# Fitting a nanobody to a HotDog domain

How can a binder cover a greasy patch while also satisfying the charges around it? That is the problem at this site on a HotDog ACOT-type domain-containing protein from Actinomycetes, where largely nonpolar strands lie among acidic and basic side chains. All structures and outcomes here come from prediction rather than experiment.

Target, possibly one domain of the protein: MTDEEKRVQQAALSRVELRKAIEAEMTSQTYTSASTAPEVTHRFLAKPTDVNWGGNVHGGTAMEWIDEAATSVTMAWSGERTVAVYAGGIRFYQPVHIGDLVEVTARLVRTDARSMGVMVHLRAGNPRERHDQLPLAIHASMTYMATDLDGQPLPARPFTPTTDEDKALHAHVVRLRALRAEYEPIPLVAPQQATVKMTD

Starting nanobody: QVQLVESGGGLVQAGGTLKLSCAASGSPLSGLLTAWYRQAPGKQRELVASINPFGRTNYADSVKGRFTISKDNAENTLYLRMNSLKPEDTAVYYCKALDFSDSDFYEYWGQGTQVTVSS

Predicted structure:
């Protein structure tokens, strides 16, 4: 067996093992979620960042955290590398501050022939305050695609929602996609004074 | 429907710099996966760099540290800045946008721009 063949085989085995671990965790009664959908939660403290503005902007960093969590759940589900292909359902409710405890929960809610719909909830709050549940800061609904080494689409492993919560999330994402079709294409205009939008 | 037009290719000496542009119309690039590919004569088209809707970038090993992909959402334009160019970078460079609508994907490709690096 060549070194390349060994590396490819080991990567495939690692993907299968990761998927089994995620599935076992999701069927375990140790989860607090009522959902049986594939799900991951990342928890960490928000660190100081070297952003251009020293103020209350966490947008780009928060988007990276969201992408990481959604990538994790879609990789575990598909057994493949995955990439975000659409992000149109993002809503910001409140800022995330440096030093907050952050919980990013990504849940698979829909599959099509070649795509995986993911719902992400980013919650954040001061860890020194008591929280039954951290306040919701960002809600996002995105689409991910499994890819081969050349970046070409692979078939999505089918997911069927079974609980009432999973069916509700699925129906929500289906409705969002139908609404997207009604308002596209979006007109483009030349910017008069294109700037980084922090104070306008 | 997305339309993509590349520009900025040409002839350059080894060690030189070029900046490719891909102007998009019909839809904003900000929510799409976008990428640069290249195809040298007699070779398969290969991924050079990509940038996803969240700004995460990915590079082929052969160009890491030399090329930079970026997007200007206000100008709806994708860029590839190529530094320290080598003769093996000679290829037609293609801009790609992946638009996910309805239940499937639509791939949009530009017509390509030639980059030639002389020794």

Residues are numbered sequentially along each chain, not by an antibody scheme. Initially, the binder's CDR2 loop lies against target Met63, Asp67 and Ala84, while CDR3 covers target Val85, Tyr86 and Met145. Every mutation is in the binder, and each variant is compared with the parent sequence, the best design so far.

## 1. E107I + Y108W

Q: What happens with E107I + Y108W at the end of CDR3?

A: The modelled interface deteriorates, and the parent sequence stays. Binder Glu107 only grazes target Gln152 and Pro153, and Tyr108 has no stable partner. The variant cannot be placed reliably, so contacts offer no explanation.

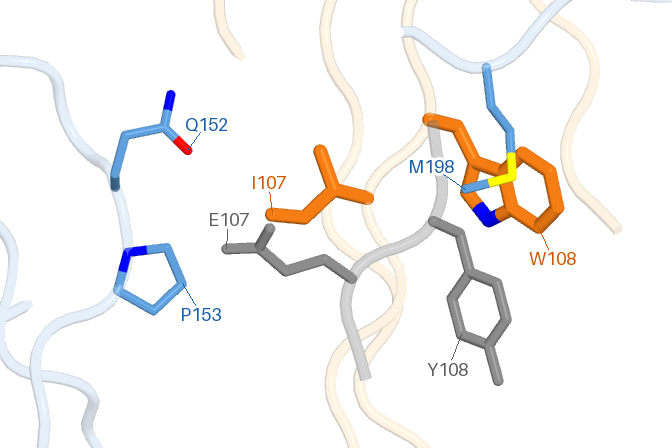
E107I + Y108W near target Gln152, Pro153 and Met198, with old side chains gray, new ones orange and target residues blue. These views use one predicted model apiece and draw its polar contacts as dashes; the text follows the consensus of the predictions, so the two can differ.

## 2. F100Y + D104E

Q: How does F100Y + D104E, both in CDR3, fare?

A: This pair is dropped because the modelled interface deteriorates. Binder Tyr100 keeps phenylalanine's packing on target Val85, Tyr86, Ser115 and Thr143, but Glu104 loses aspartate's light touch on target Arg114. The pose shifts, and binder Arg56 loses its hydrogen bond to the target's Glu64 backbone. Either mutation could be responsible.

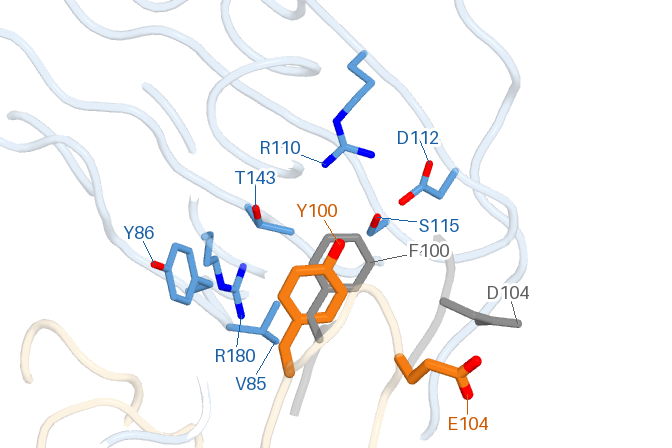
F100Y + D104E with target Val85, Tyr86, Asp112, Ser115 and Arg180.

## 3. D104E + E107I

Q: What does D104E + E107I do?

A: The modelled interface deteriorates, leaving the parent sequence in place. Both original acids merely brush the target, and no dependable pose emerges to show why replacing them hurts.

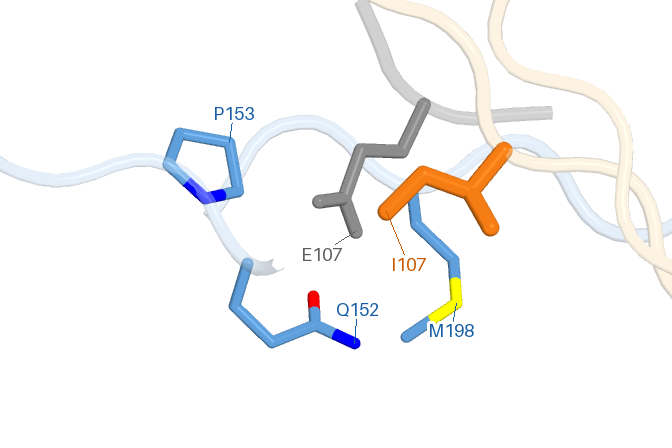
E107I beside target Gln152, Pro153 and Met198.

## 4. F54L + E107I

Q: What follows from F54L + E107I, in CDR2 and CDR3?

A: The modelled interface improves, and both mutations enter the parent sequence. Binder Leu54 keeps the ring's packing on target Met63, Asp67, Ala87 and Met142, giving up Ala84. Ile107 now rests on target Pro153, a suitably nonpolar partner, and binder Asp104 gains a salt bridge to target Arg114, although binder Arg56 loses some contact. Since E107I also appears in two rejected variants, the smaller leucine may be what lets it settle.

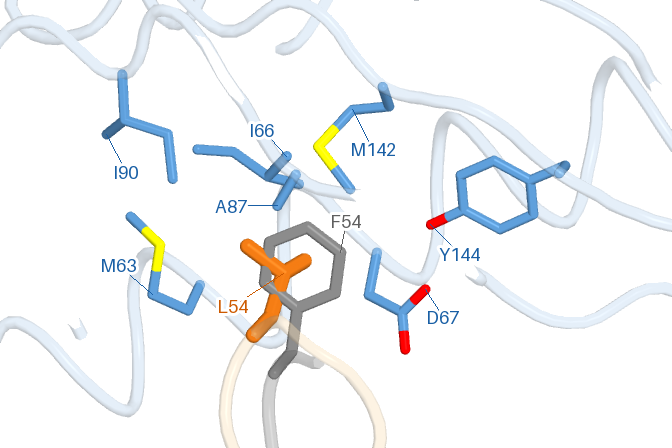
F54L among target Met63, Asp67, Ala87 and Met142.

## 5. S30I + L54F

Q: What is the effect of S30I + L54F, in CDR1 and CDR2?

A: The modelled interface deteriorates sharply, so the parent sequence stands. Binder Ser30 has no lasting contact, whereas Leu54 fills the hollow by target Met63 and Met142. The returning ring may fit less well, but the pose is uncertain and Ile30 could also be at fault.

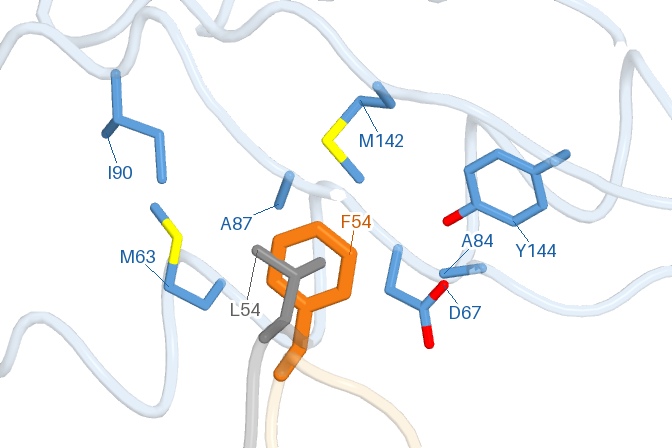
L54F among target Met63, Asp67, Ala84 and Met142.

## 6. S30Y + I107V

Q: Where does S30Y + I107V lead?

A: The modelled interface deteriorates greatly, and neither mutation is kept. Binder Tyr30 only skims target Leu188, while the shorter Val107 leaves target Pro153 and just reaches Gln152. The pose moves and binder Leu54 loses target Met63, so useful packing seems to be traded for glancing contact.

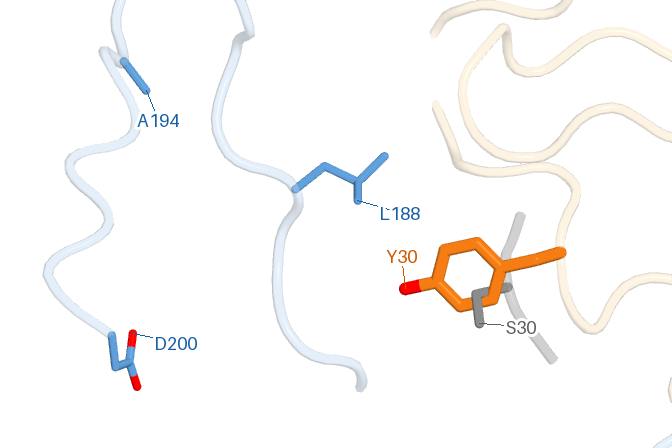
S30Y with target Leu188, Ala194 and Asp200.

## 7. L54M + S103L

Q: How does L54M + S103L compare?

A: With this pair the modelled interface deteriorates, and the parent sequence remains. In a shifted pose, binder Met54 reaches target Ile66 and Ile90 but leaves Ala87. In CDR3, Ser103 touches target Asp112 and hydrogen-bonds to Arg177; leucine lacks the hydroxyl and engages neither, a plausible cost.

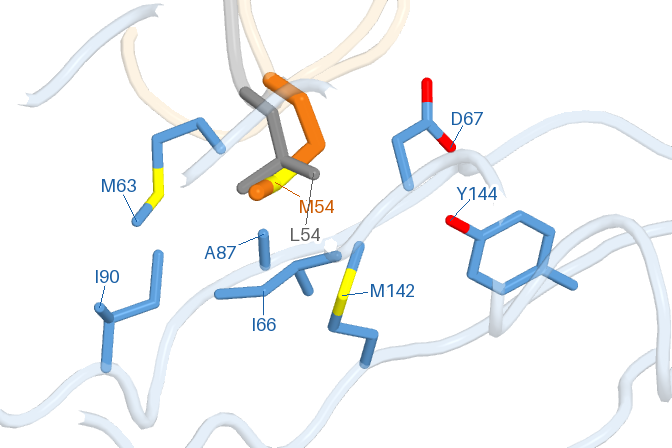
L54M among target Met63, Ile66, Ala87, Ile90 and Met142.

## 8. S30D + L54Y

Q: What comes of S30D + L54Y?

A: The modelled interface deteriorates severely, and the variant is discarded. No trustworthy pose is found. Tyrosine may be too bulky or polar for leucine's place beside target Met63 and Met142, though the new CDR1 charge could also matter.

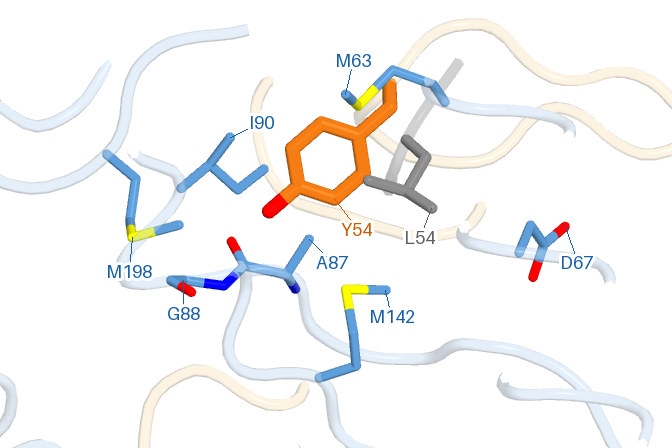
L54Y overlaid on the parent's pose, near target Met63, Ala87 and Met142.

## 9. D99R + F100Y

Q: What happens with the neighbouring CDR3 mutations D99R + F100Y?

A: The modelled interface improves, making this the parent sequence. Binder Tyr100 preserves the ring's packing on target Val85, Tyr86, Ser115 and Thr143, loses packing on Arg177, and adds hydrogen bonds to Asp112 and Ser115. Position 99 has no stable contact before or after. The hydroxyl is a likely contributor, but it forms neither bond in variant 2, so its value appears to depend on context.

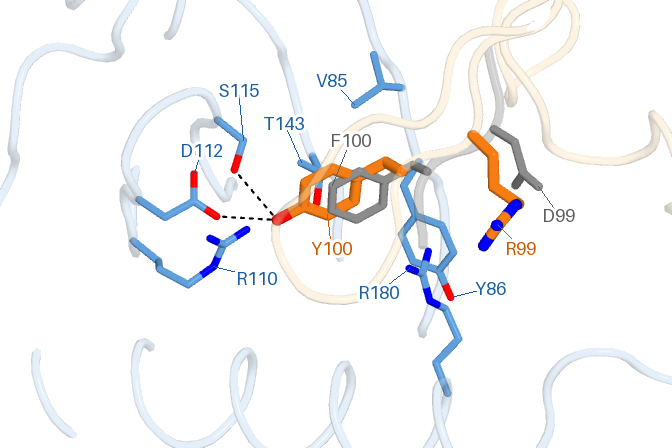
D99R + F100Y with target Val85, Tyr86, Asp112, Ser115 and Thr143.

## 10. N52D + L54Y

Q: What does N52D + L54Y do in CDR2?

A: The modelled interface deteriorates steeply; the parent sequence is retained. Binder Asn52 hydrogen-bonds to target Asp67, which an aspartate would probably repel. With no reliable pose, that cost cannot be separated from tyrosine's.

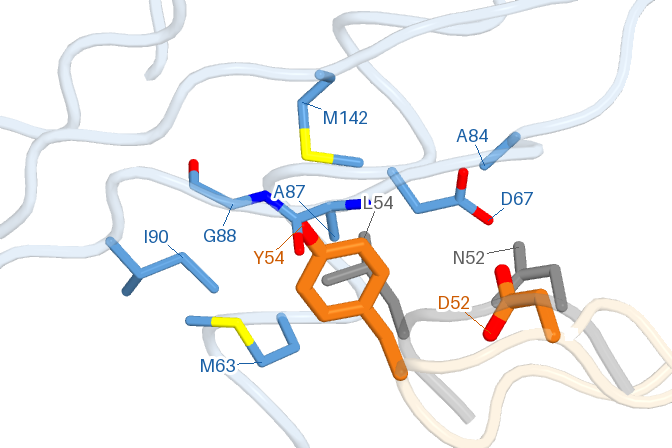
N52D + L54Y overlaid on the parent's pose, near target Met63, Asp67 and Ala84.

## 11. L98M + S103D

Q: How does L98M + S103D fare in CDR3?

A: The modelled interface is essentially unchanged, so the parent sequence stays. Binder Met98 keeps leucine's contact with target Met145 but loses Val85. Ser103 hydrogen-bonds to target Asp112 and Arg177, whereas Asp103 forms a salt bridge with the arginine while approaching the like-charged aspartate. Binder Tyr100 also loses its bond to target Asp112. Gains and losses seem to cancel.

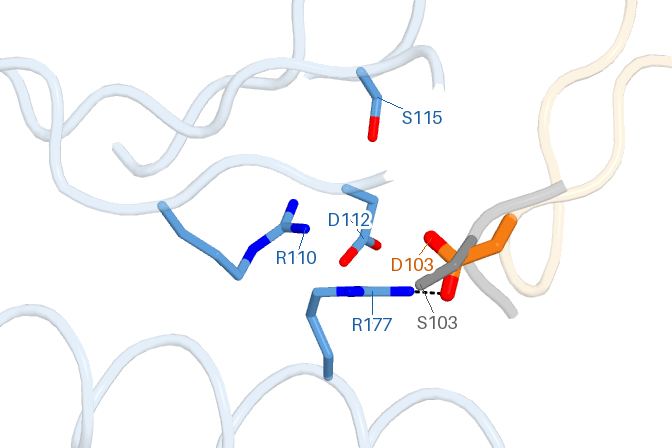
S103D among target Arg110, Asp112, Ser115 and Arg177.

## 12. L54V + L98D

Q: What results from L54V + L98D?

A: The modelled interface deteriorates drastically, and both leucines stay. The pose is unresolved. Valine may underfill the hollow by target Met63, and aspartate would put a charge against the target's nonpolar Val85 and Met145.

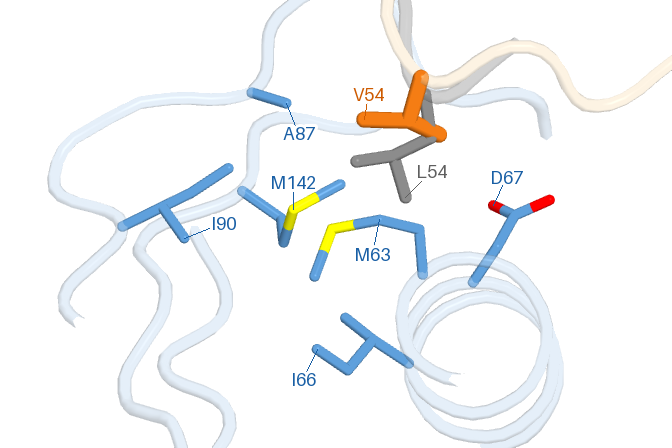
L54V overlaid on the parent's pose, near target Met63, Ala87 and Met142.

## 13. N52M + S103W

Q: What is the effect of N52M + S103W?

A: This variant is rejected, as the modelled interface deteriorates sharply. Binder Asn52 bonds to target Asp67, and Ser103 to target Asp112 and Arg177. Larger, greasier side chains presumably suit these charged partners poorly, though no dependable pose confirms it.

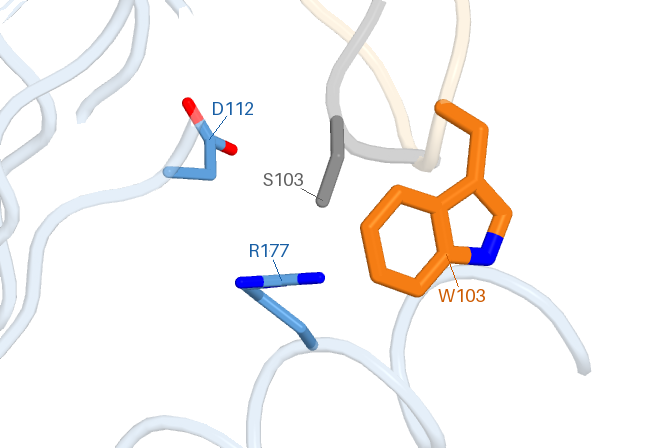
S103W overlaid on the parent's pose, beside target Asp112 and Arg177.

## 14. L54M + S101D

Q: How does L54M + S101D turn out?

A: The modelled interface deteriorates, and the parent sequence holds. Binder Met54 keeps leucine's partners and adds target Ile66, while Asp101 loses serine's faint contact with target Glu184. Binder Asp102 gains a salt bridge to target Arg180, but binder Pro53 leaves target Tyr86 and binder Tyr100 loses its bond to target Asp112. Those losses may outweigh the additions.

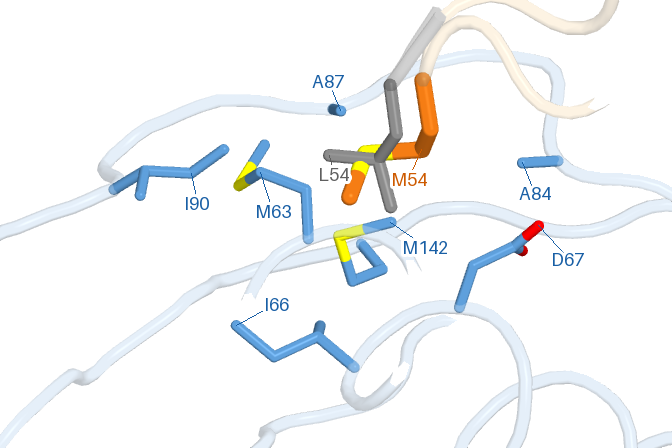
L54M among target Met63, Ile66, Asp67, Ala87 and Met142.

## 15. L54M + F105A

Q: What follows from L54M + F105A?

A: The modelled interface deteriorates greatly, so neither mutation survives. In CDR3, Phe105 covers target Val85, Arg114, Met145 and Pro153, far more than alanine could. The pose is uncertain, but the milder setbacks of the other Met54 variants point toward this lost bulk.

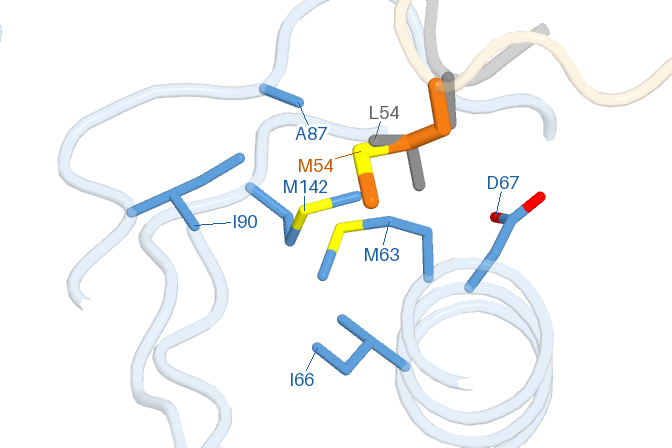
L54M among target Met63, Ile66, Ile90 and Met142.

## 16. P53N + L54Q

Q: What does P53N + L54Q bring?

A: The modelled interface deteriorates severely, and the parent sequence continues. Binder Pro53 lies along target Ala84, Val85 and Tyr86, next to the hollow that binder Leu54 fills. Polar amides probably match this surface badly, although the variant cannot be placed with confidence.

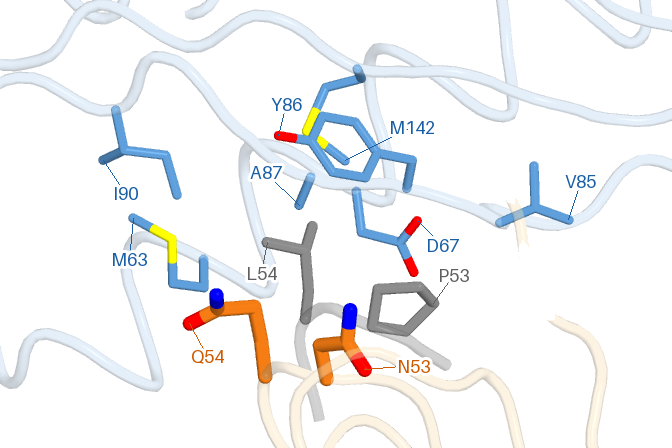
P53N + L54Q overlaid on the parent's pose, near target Met63, Val85 and Tyr86.

## 17. P53I + K96L

Q: How does P53I + K96L, in CDR2 and CDR3, compare?

A: The modelled interface deteriorates, and the variant is set aside. Binder Ile53 keeps proline's partners and adds target Ala87, but the pose shifts: binder Leu54 loses that alanine, and binder Asn52 loses target Ala84. Leu96 cannot make lysine's hydrogen bond to the target's Gly151 backbone. Isoleucine may be crowding its neighbours.

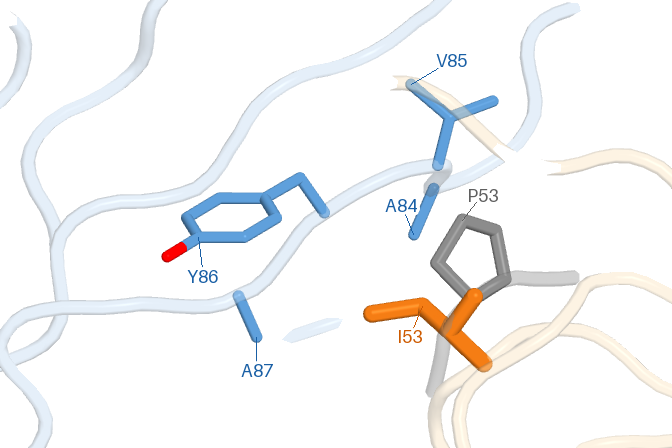
P53I along target Ala84, Val85, Tyr86 and Ala87.

## 18. K96S + F105I

Q: What happens with K96S + F105I in CDR3?

A: The modelled interface improves, and both mutations are kept. Binder Ile105 gives up target Val85 and Pro153, still packs on Arg114 and Met145, and hydrogen-bonds through its backbone to Arg114. Ser96 loses lysine's bond to the target's Gly151 backbone, but binder framework residue Tyr37 now bonds there, and binder Leu47 pairs backbones with target Asp150. Binder Tyr100 loses its bond to target Ser115. The smaller side chains may let the framework approach, and since Leu96 also drops the lysine bond, that bond seems dispensable when replaced.

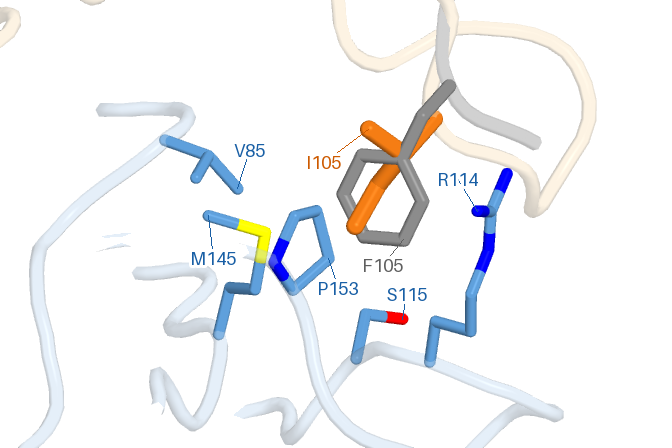
F105I among target Val85, Arg114, Met145 and Pro153.

## What this target wants

The best design carries F54L + K96S + D99R + F100Y + F105I + E107I. Its modelled interface is confidently placed and greatly improved over the start.

Final nanobody: QVQLVESGGGLVQAGGTLKLSCAASGSPLSGLLTAWYRQAPGKQRELVASINPLGRTNYADSVKGRFTISKDNAENTLYLRMNSLKPEDTAVYYCSALRYSDSDIYIYWGQGTQVTVSS

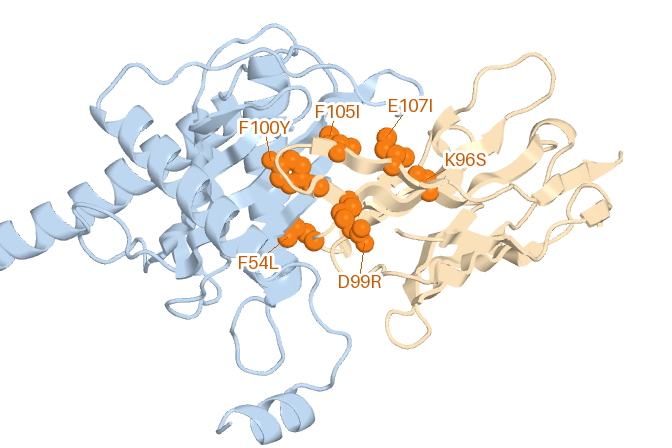
The final complex, with the target pale blue, the binder pale orange and side chains that differ from the start as orange spheres.

Because mutations come in pairs, individual preferences are inferences. In CDR2, the predictions favor Pro53 along the target strand and Leu54 in the hollow by target Met63 and Met142. Binder Asn52 supplies a hydrogen bond to target Asp67, and binder Arg56 forms salt bridges with target Asp67 and Glu68.

In CDR3, they favor medium-sized nonpolar side chains: Leu98 and Ile105 on target Met145, and Ile107 on target Pro153. Binder Tyr100 combines ring packing on target Val85 and Tyr86 with hydrogen bonds to Asp112 and Arg177. A small polar residue at binder position 103 suits target Arg177, and binder Asp104 pairs with target Arg114. Serine at 96 accompanies framework bonding to the target's Asp150 and Gly151 backbone.

The predictions disfavor variants with polar residues at 53, 54 or 98, aromatic rings at 54, acidic or greasy replacements at 52, bulk at 103, or alanine at 105. Extra reach at one position does not help when the neighbours lose their hold.